A binder for this site on the DUF1636 domain-containing protein from Acidisoma has a mixed chemical problem to solve. The surface combines a helix, where an aspartate lies among nonpolar and small polar side chains, with a strand offering backbone hydrogen bonds and an arginine, and an acidic loop between them. The binder here is a 122-residue nanobody. Every structure and effect below is computed, and none comes from measurement.

Target sequence: MANDVTPQTNLHICITCGHPDEPRPGLTLHDLVASLMTEDEPFTLRAVKCLARCGEGCSLAVTAPGKWGYLLSRLTPDLAADILTYARAYAAHETGALLPSRRPESLRHNVVVGRIPAMETAP

Starting nanobody: QVQLVESGGGLVQAGGSLRLSCAASGSDFRIIAMGWYRQAPGKQRELVAVIYSSGITKYADSVEGRSTISSDNAKNTVYLQLSSLKPEDTAVYYCNARAIPGYEVRRKYDYWGQGTQVTVSS

Modelled complex:
């Protein structure tokens, strides 16, 4: 039994974007990220049904209590390794607001849709 | 739990072909990739080919151009066709399945078959 602290960071990947009769790139991305995960990841990978960006490629969100939330879009399944790297860096960052230079190159520009301020935690 | 049943190994002459099959069964897990690894005596187990549920495939350099991995998703079965076999392809071939317990993922899980011997004679 590992002395595991439940990760507070969530990586949400939208799995519903695409047409019913063709491979769904979001599900592909989710599964590729999952296939690269190790037993010590500082985040939980979660499928979500919609992030309101279905027309703009694959999308994801990273969230954690007390940190800025980020919504990314215009992603493709071949970015799975970079997304894993990004999720690890986000989890390690005190506020979640990584500078673009602290993200893999593929995730620096044109993919950030927006960010949400950190929610205040009740004492 | 995922259980893997392998078939298709055996003795074959150099230059020949062989088709390996692996059927997966089980519950409470979703299989996201299946593939084949091999281990020759005195060597580490190495990837041969993998196919993801999306249909994406990857091959080791040593078998690229001589191998085809495919799947029958309705049967949870993966196939590896090897051709132009060489004595250095002699190894125990292991089926692998990568699975997750659903759509909330803390880690992946790997399942392995017991292995099937492929022997290529000169």
């Amino acid at each position: 039994m590992a002395n595991d602290v439940t990760p507070q960071t969530n990586l949400h990947i939208c799995i519903t974007c695409g047409h019913p009769d063709e491979p769904r790139p979001g599900l592909t991305l989710h599964d590729l990220v999952a296939s690269l995960m190790t037993e010590d990841e500082p985040f939980t990978l979660r499928a979500v049904k919609c992030l309101a960006r279905c027309g703009e490629g694959c999308s994801l969100a990273v969230t954690a209590p007390g940190k800025w939330g980020y919504l990314l879009s215009r992603l493709t399944p071949d970015l799975a390794a970079d997304i894993l790297t990004y999720a690890r860096a986000y989890a390690a960052h005190e506020t979640g607001a990584l500078l673009p230079s602290r993200r893999p190159e593929s995730l620096r520009h044109n993919v950030v849709v927006g960010r949400i301020p950190a929610m205040e935690t009740a004492p | 739990q995922v259980q893997l049943v392998e078939s298709g190994g055996g003795l074959v002459q150099a230059g020949g072909s062989l088709r390996l099959s692996c059927a997966a069964s089980g519950s409470d897990f979703r299989i996201i990739a299946m593939g084949w690894y091999r281990q020759a005596p005195g060597k580490q187990r190495e990837l041969v080919a993998v196919i993801y549920s999306s249909g994406i495939t990857k091959y080791a350099d040593s078998v690229e151009g001589r191998s085809t991995i495919s799947s029958d998703n309705a049967k949870n079965t993966v196939y590896l066709q090897l051709s132009s076999l060489k004595p250095e392809d002699t190894a125990v071939y292991y089926c692998n399945a990568r699975a997750i317990p659903g759509y909330e993922v803390r880690r992946k899980y790997d399942y392995w078959g017991q292995g099937t011997q492929v022997t290529v004679s000169s």

Numbering runs sequentially along each chain and follows no antibody scheme. At the start, the nanobody's CDR1 and CDR2 face the target helix around Asp31, while CDR3 reaches from that helix to the strand at Thr44 to Ala47. Each step makes one replacement in the parent sequence, meaning the best nanobody so far.

The first step is Ser54Gly in CDR2, and predicted binding stays about level. Serine rests against the target's Thr28, which glycine hardly reaches. Elsewhere the binder picks up contacts with the target's His30, Leu32 and Ser35, but gives up packing on Ala34 and Arg46 and a backbone hydrogen bond to Ala47. These changes may offset each other, and the parent keeps serine.

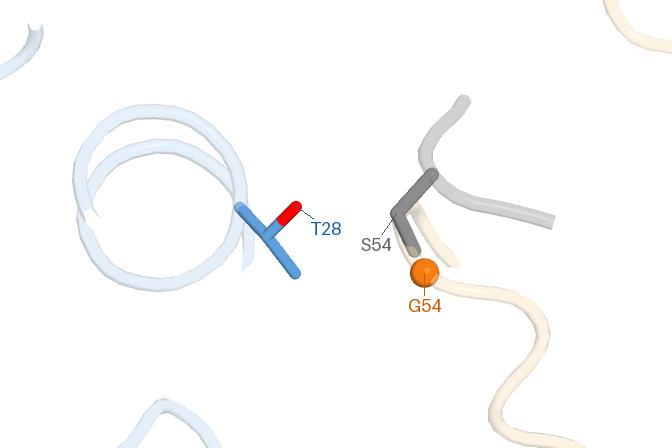
Ser54Gly beside the target's Thr28, with the old side chain gray, the new one orange and target residues blue. Each close-up shows one of several predicted models, with close polar atoms joined by dashes; a bond that most other predictions lack is treated as absent in the text.

Binding after Glu104Tyr, in CDR3, is predicted to be much weaker. The glutamate lies against the target's Arg46 and forms a salt bridge with it, whereas the tyrosine variant has no reliable modelled placement. Tyrosine is bulkier and neutral, so loss of the charge pair is a likely cause. Glutamate stays.

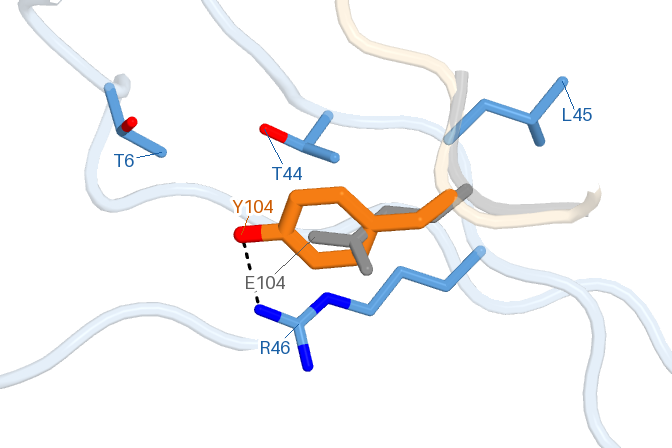
Glu104Tyr with the target's Thr6, Thr44, Leu45 and Arg46.

Ser54Ile is expected to make the binder less potent than the parent. Isoleucine keeps the contact with the target's Thr28 and adds Leu32. In CDR3, however, Arg107 loses its packing on the target's Glu39, and Lys108 trades packing on Ser35 for a hydrogen bond to the Met37 backbone. Extra bulk in CDR2 may shift the whole binder, and the replacement is dropped.

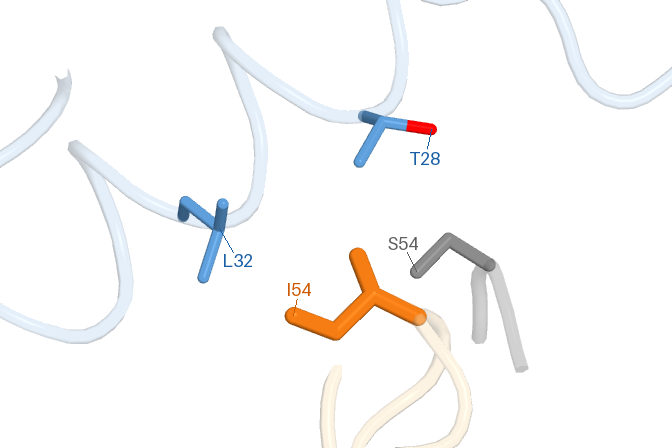
Ser54Ile with the target's Thr28 and Leu32.

Arg30Lys, in CDR1, lowers predicted affinity. Both side chains form a salt bridge with the target's Asp31, and the only contact lost is between the binder's Tyr103 and the target's Ile15. Arginine's flat guanidinium group offers more hydrogen bond donors than lysine's amine and may hold the geometry better. The parent retains arginine.

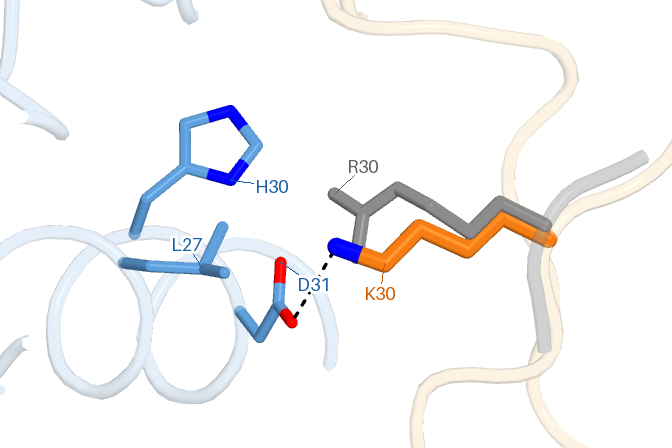
Arg30Lys with the target's Leu27, His30 and Asp31.

With Glu104Leu, modelled recognition of the target deteriorates sharply. The salt bridge to the target's Arg46 becomes impossible, and no dependable binding pose emerges. Leucine is much closer to glutamate in size than tyrosine is, which points to the missing charge as the shared problem. Glutamate remains.

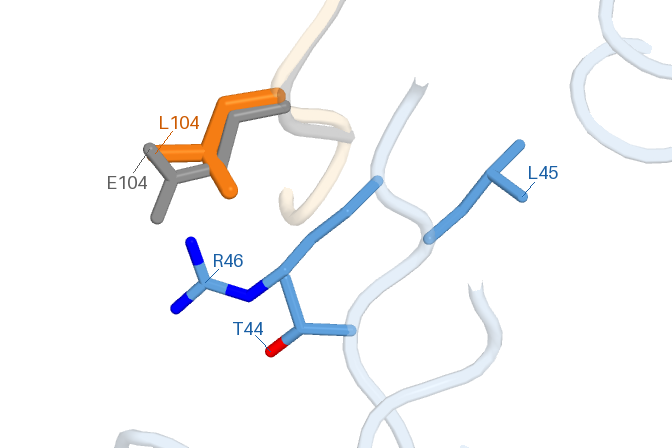
Glu104Leu with the target's Thr44, Leu45 and Arg46.

In silico, the Tyr103Arg variant's affinity is on par with the parent's. This CDR3 tyrosine leans on the target's Ile15 and Ala47 and makes a backbone hydrogen bond with Ala47. Arginine keeps that bond but loses the packing, and the binder's Ile100 comes off Ala34. The main chain may therefore matter more here than the ring. With nothing gained, tyrosine stays.

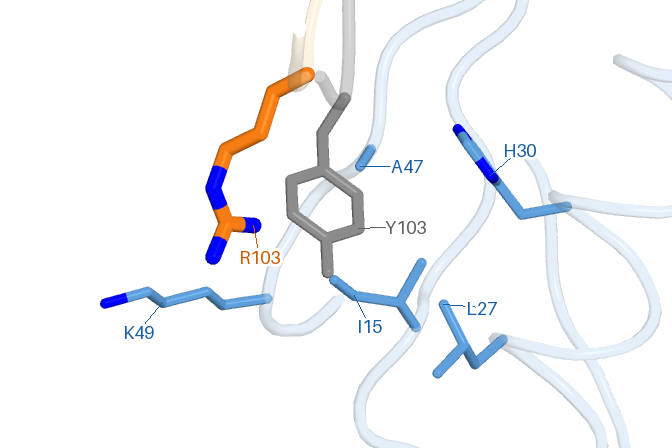
Tyr103Arg with the target's Ile15, Leu27, His30, Ala47 and Lys49.

For Ser53Tyr in CDR2, computed binding again moves little. Serine hydrogen-bonds to the target's Asp31, while tyrosine finds no lasting contact. That bond seems dispensable in this parent, perhaps because the binder's Arg30 also engages the aspartate. The parent is unchanged.

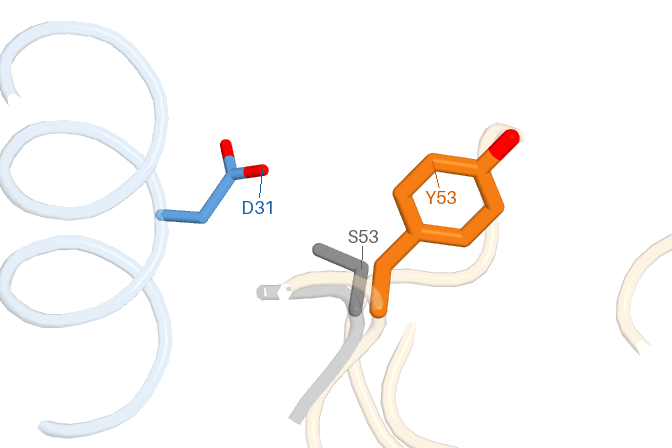
Ser53Tyr with the target's Asp31.

Predicted binding after Val105Leu, in CDR3, is far weaker. Valine nestles against the target's Met37 and Leu45, and its backbone pairs with that of Leu45. The leucine variant cannot be placed with confidence. Valine branches at the beta carbon, which suits an extended backbone, and the longer leucine may also overfill the space. Valine is kept.

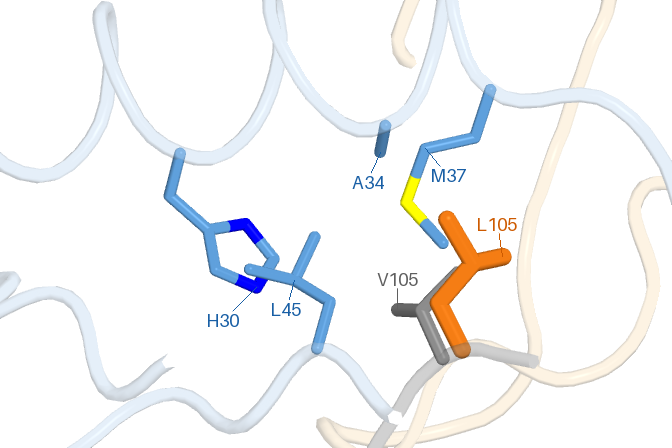
Val105Leu with the target's His30, Ala34, Met37 and Leu45.

Ile100Leu, also in CDR3, is expected to leave the binder much less potent. Isoleucine sits against the target's Ala34, but with leucine the model settles on no convincing complex. Since the two are isomers, shape is the probable issue: moving the branch outward may crowd the helix or alter the loop. Isoleucine stays in the parent.

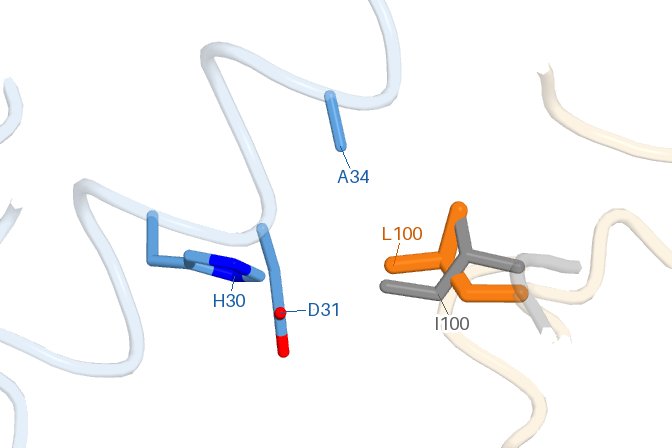
Ile100Leu with the target's His30, Asp31 and Ala34.

Ile32Val, in CDR1, raises predicted affinity. Isoleucine touches the target's Asp31, Ala34 and Ser35, and valine keeps all but Ala34. Losing a contact does not itself explain a gain, though a branched side chain with one carbon fewer may sit more comfortably against the helix. This variant becomes the parent sequence.

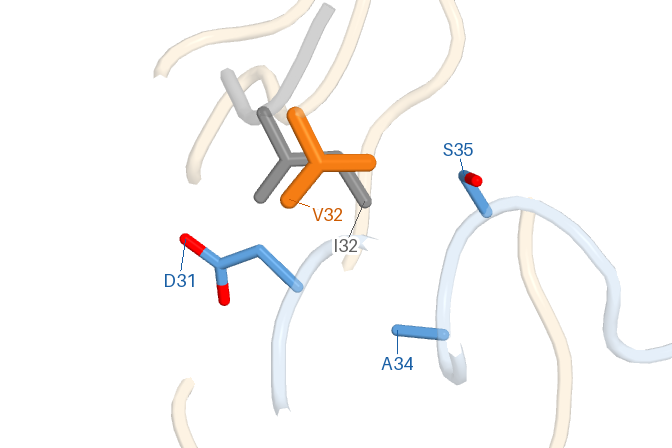
Ile32Val with the target's Asp31, Ala34 and Ser35.

Should Val32Thr be made, recognition is predicted to fall steeply. Valine's packing on the target's Asp31 and Ser35 gives way to an uncertain pose. Threonine has nearly the same shape, with a hydroxyl in place of a methyl, so the position appears to need nonpolar surface despite its polar neighbours. Valine is retained.

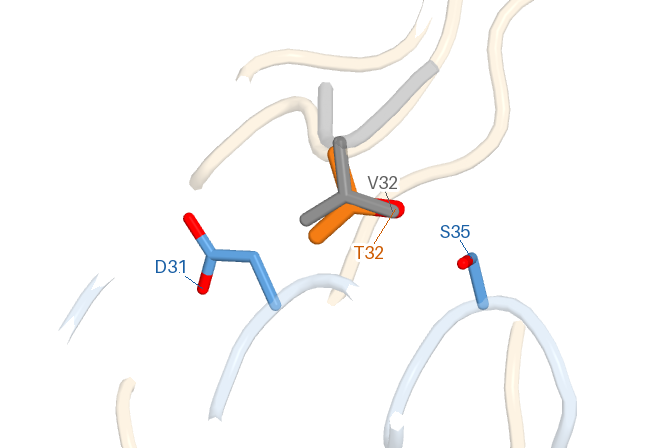
Val32Thr with the target's Asp31 and Ser35.

Ser54Gly, now on the Val32 parent, improves computed affinity. Glycine again only grazes the target's Thr28, but this time the binder's Ser53 gains packing on Asp31 and no other contact is lost. Removing the side chain may let CDR2 settle closer, consistent with the poorer prediction for isoleucine. The replacement was neutral earlier, so its benefit seems to depend on the residue at binder position 32. Glycine is carried forward.

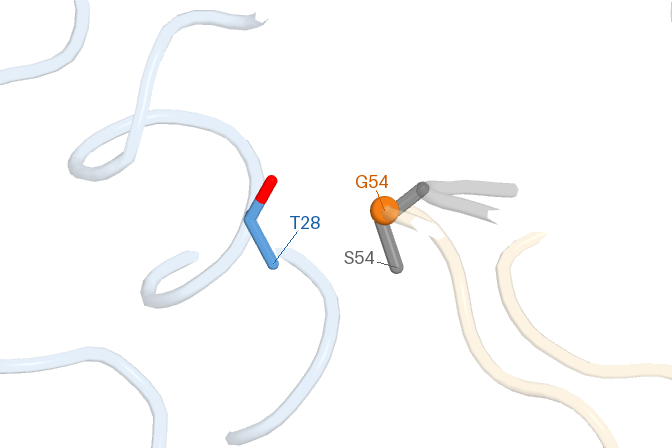
Ser54Gly with the target's Thr28.

Lys58Arg, in CDR2, leaves predicted binding essentially where it is. Neither side chain makes a persistent contact with the target, and the charge is conserved, so there is little to change. Lysine stays.

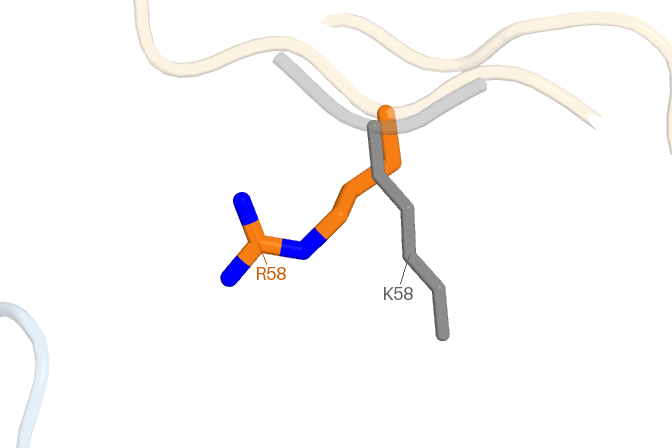
Lys58Arg, with no target residue close enough to be drawn.

Binding after Val32Asn is modelled as much weaker. Where valine packs against the target's Asp31 and Ser35, asparagine yields no trustworthy pose. Its amide could in principle hydrogen-bond to either, but as with threonine, polarity seems a poor substitute for nonpolar packing. The parent keeps valine.

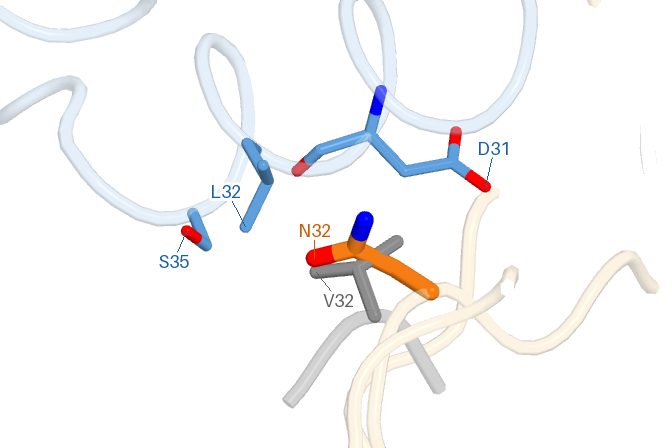
Val32Asn with the target's Asp31, Leu32 and Ser35.

Ile100Val is predicted to make the binder more potent. Isoleucine presses on the target's Ala34, whereas valine only brushes it. Taken with the leucine result, this suggests that the position favors beta branching and little bulk toward the helix. The replacement joins the parent sequence.

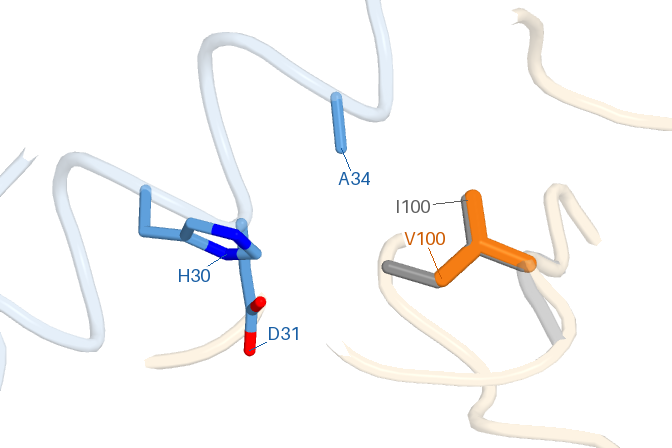
Ile100Val with the target's His30, Asp31 and Ala34.

Val32Ala cuts predicted affinity heavily. Alanine still touches the target's Asp31 and Ser35, but the surrounding interface rearranges. The binder's Val100 gains contact with Asp31, and its Lys108 with Thr38 and Glu39. Meanwhile its Ser53 loses the hydrogen bond to Asp31, and its Tyr103 lets go of Leu27 and His30. A lone methyl may be too small to hold the loops in position, and valine is kept.

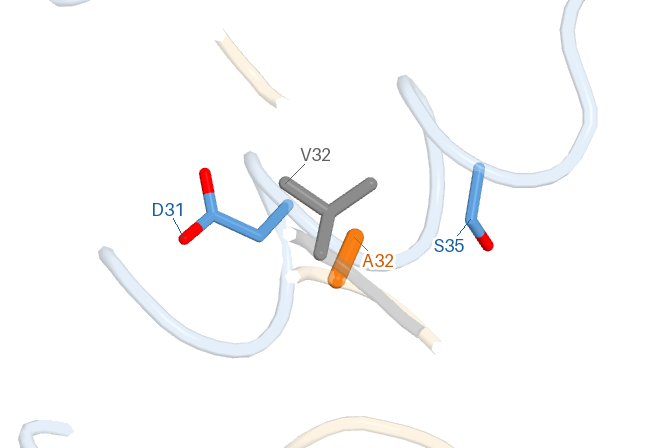
Val32Ala with the target's Asp31 and Ser35.

The best design overall is Ile32Val/Ser54Gly/Ile100Val, with a confidently modelled interface and far better predicted binding than the starting nanobody.

Final sequence: QVQLVESGGGLVQAGGSLRLSCAASGSDFRIVAMGWYRQAPGKQRELVAVIYSGGITKYADSVEGRSTISSDNAKNTVYLQLSSLKPEDTAVYYCNARAVPGYEVRRKYDYWGQGTQVTVSS

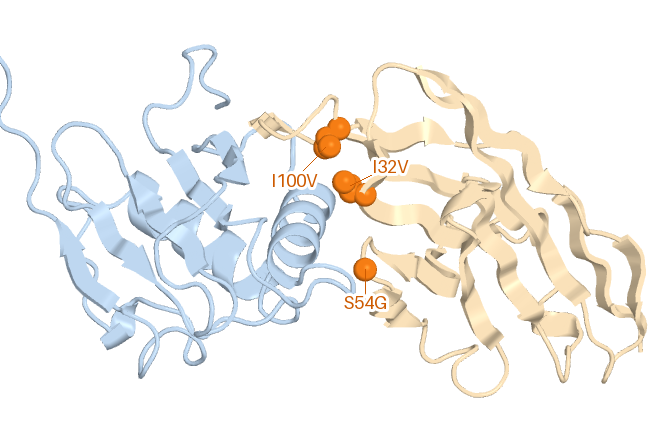
The final complex, with the target pale blue, the binder pale orange and the side chains that differ from the start shown as orange spheres.

For this target, the predictions favor charge pairing combined with compact nonpolar packing. They favor glutamate at binder position 104 against the target's Arg46, and arginine over lysine at position 30 against Asp31. Valine is preferred at position 32 against Asp31 and Ser35, at 100 near Ala34, and at 105 against Ala34, Met37 and Leu45. Glycine suits position 54 once Val32 is present.

The backbones of binder residues 103 and 105 pair with the target strand, while positions 53, 58 and 103 each tolerate the one alternative side chain tried. The binder's Tyr52, Arg98 and Lys108 also contact the helix, and its Arg107 forms a salt bridge with the target's Glu39, but none of these is tested by replacement. The predictions argue against a neutral residue at binder position 104, leucine at 100 or 105, a polar or very small residue at 32, and added bulk at 54.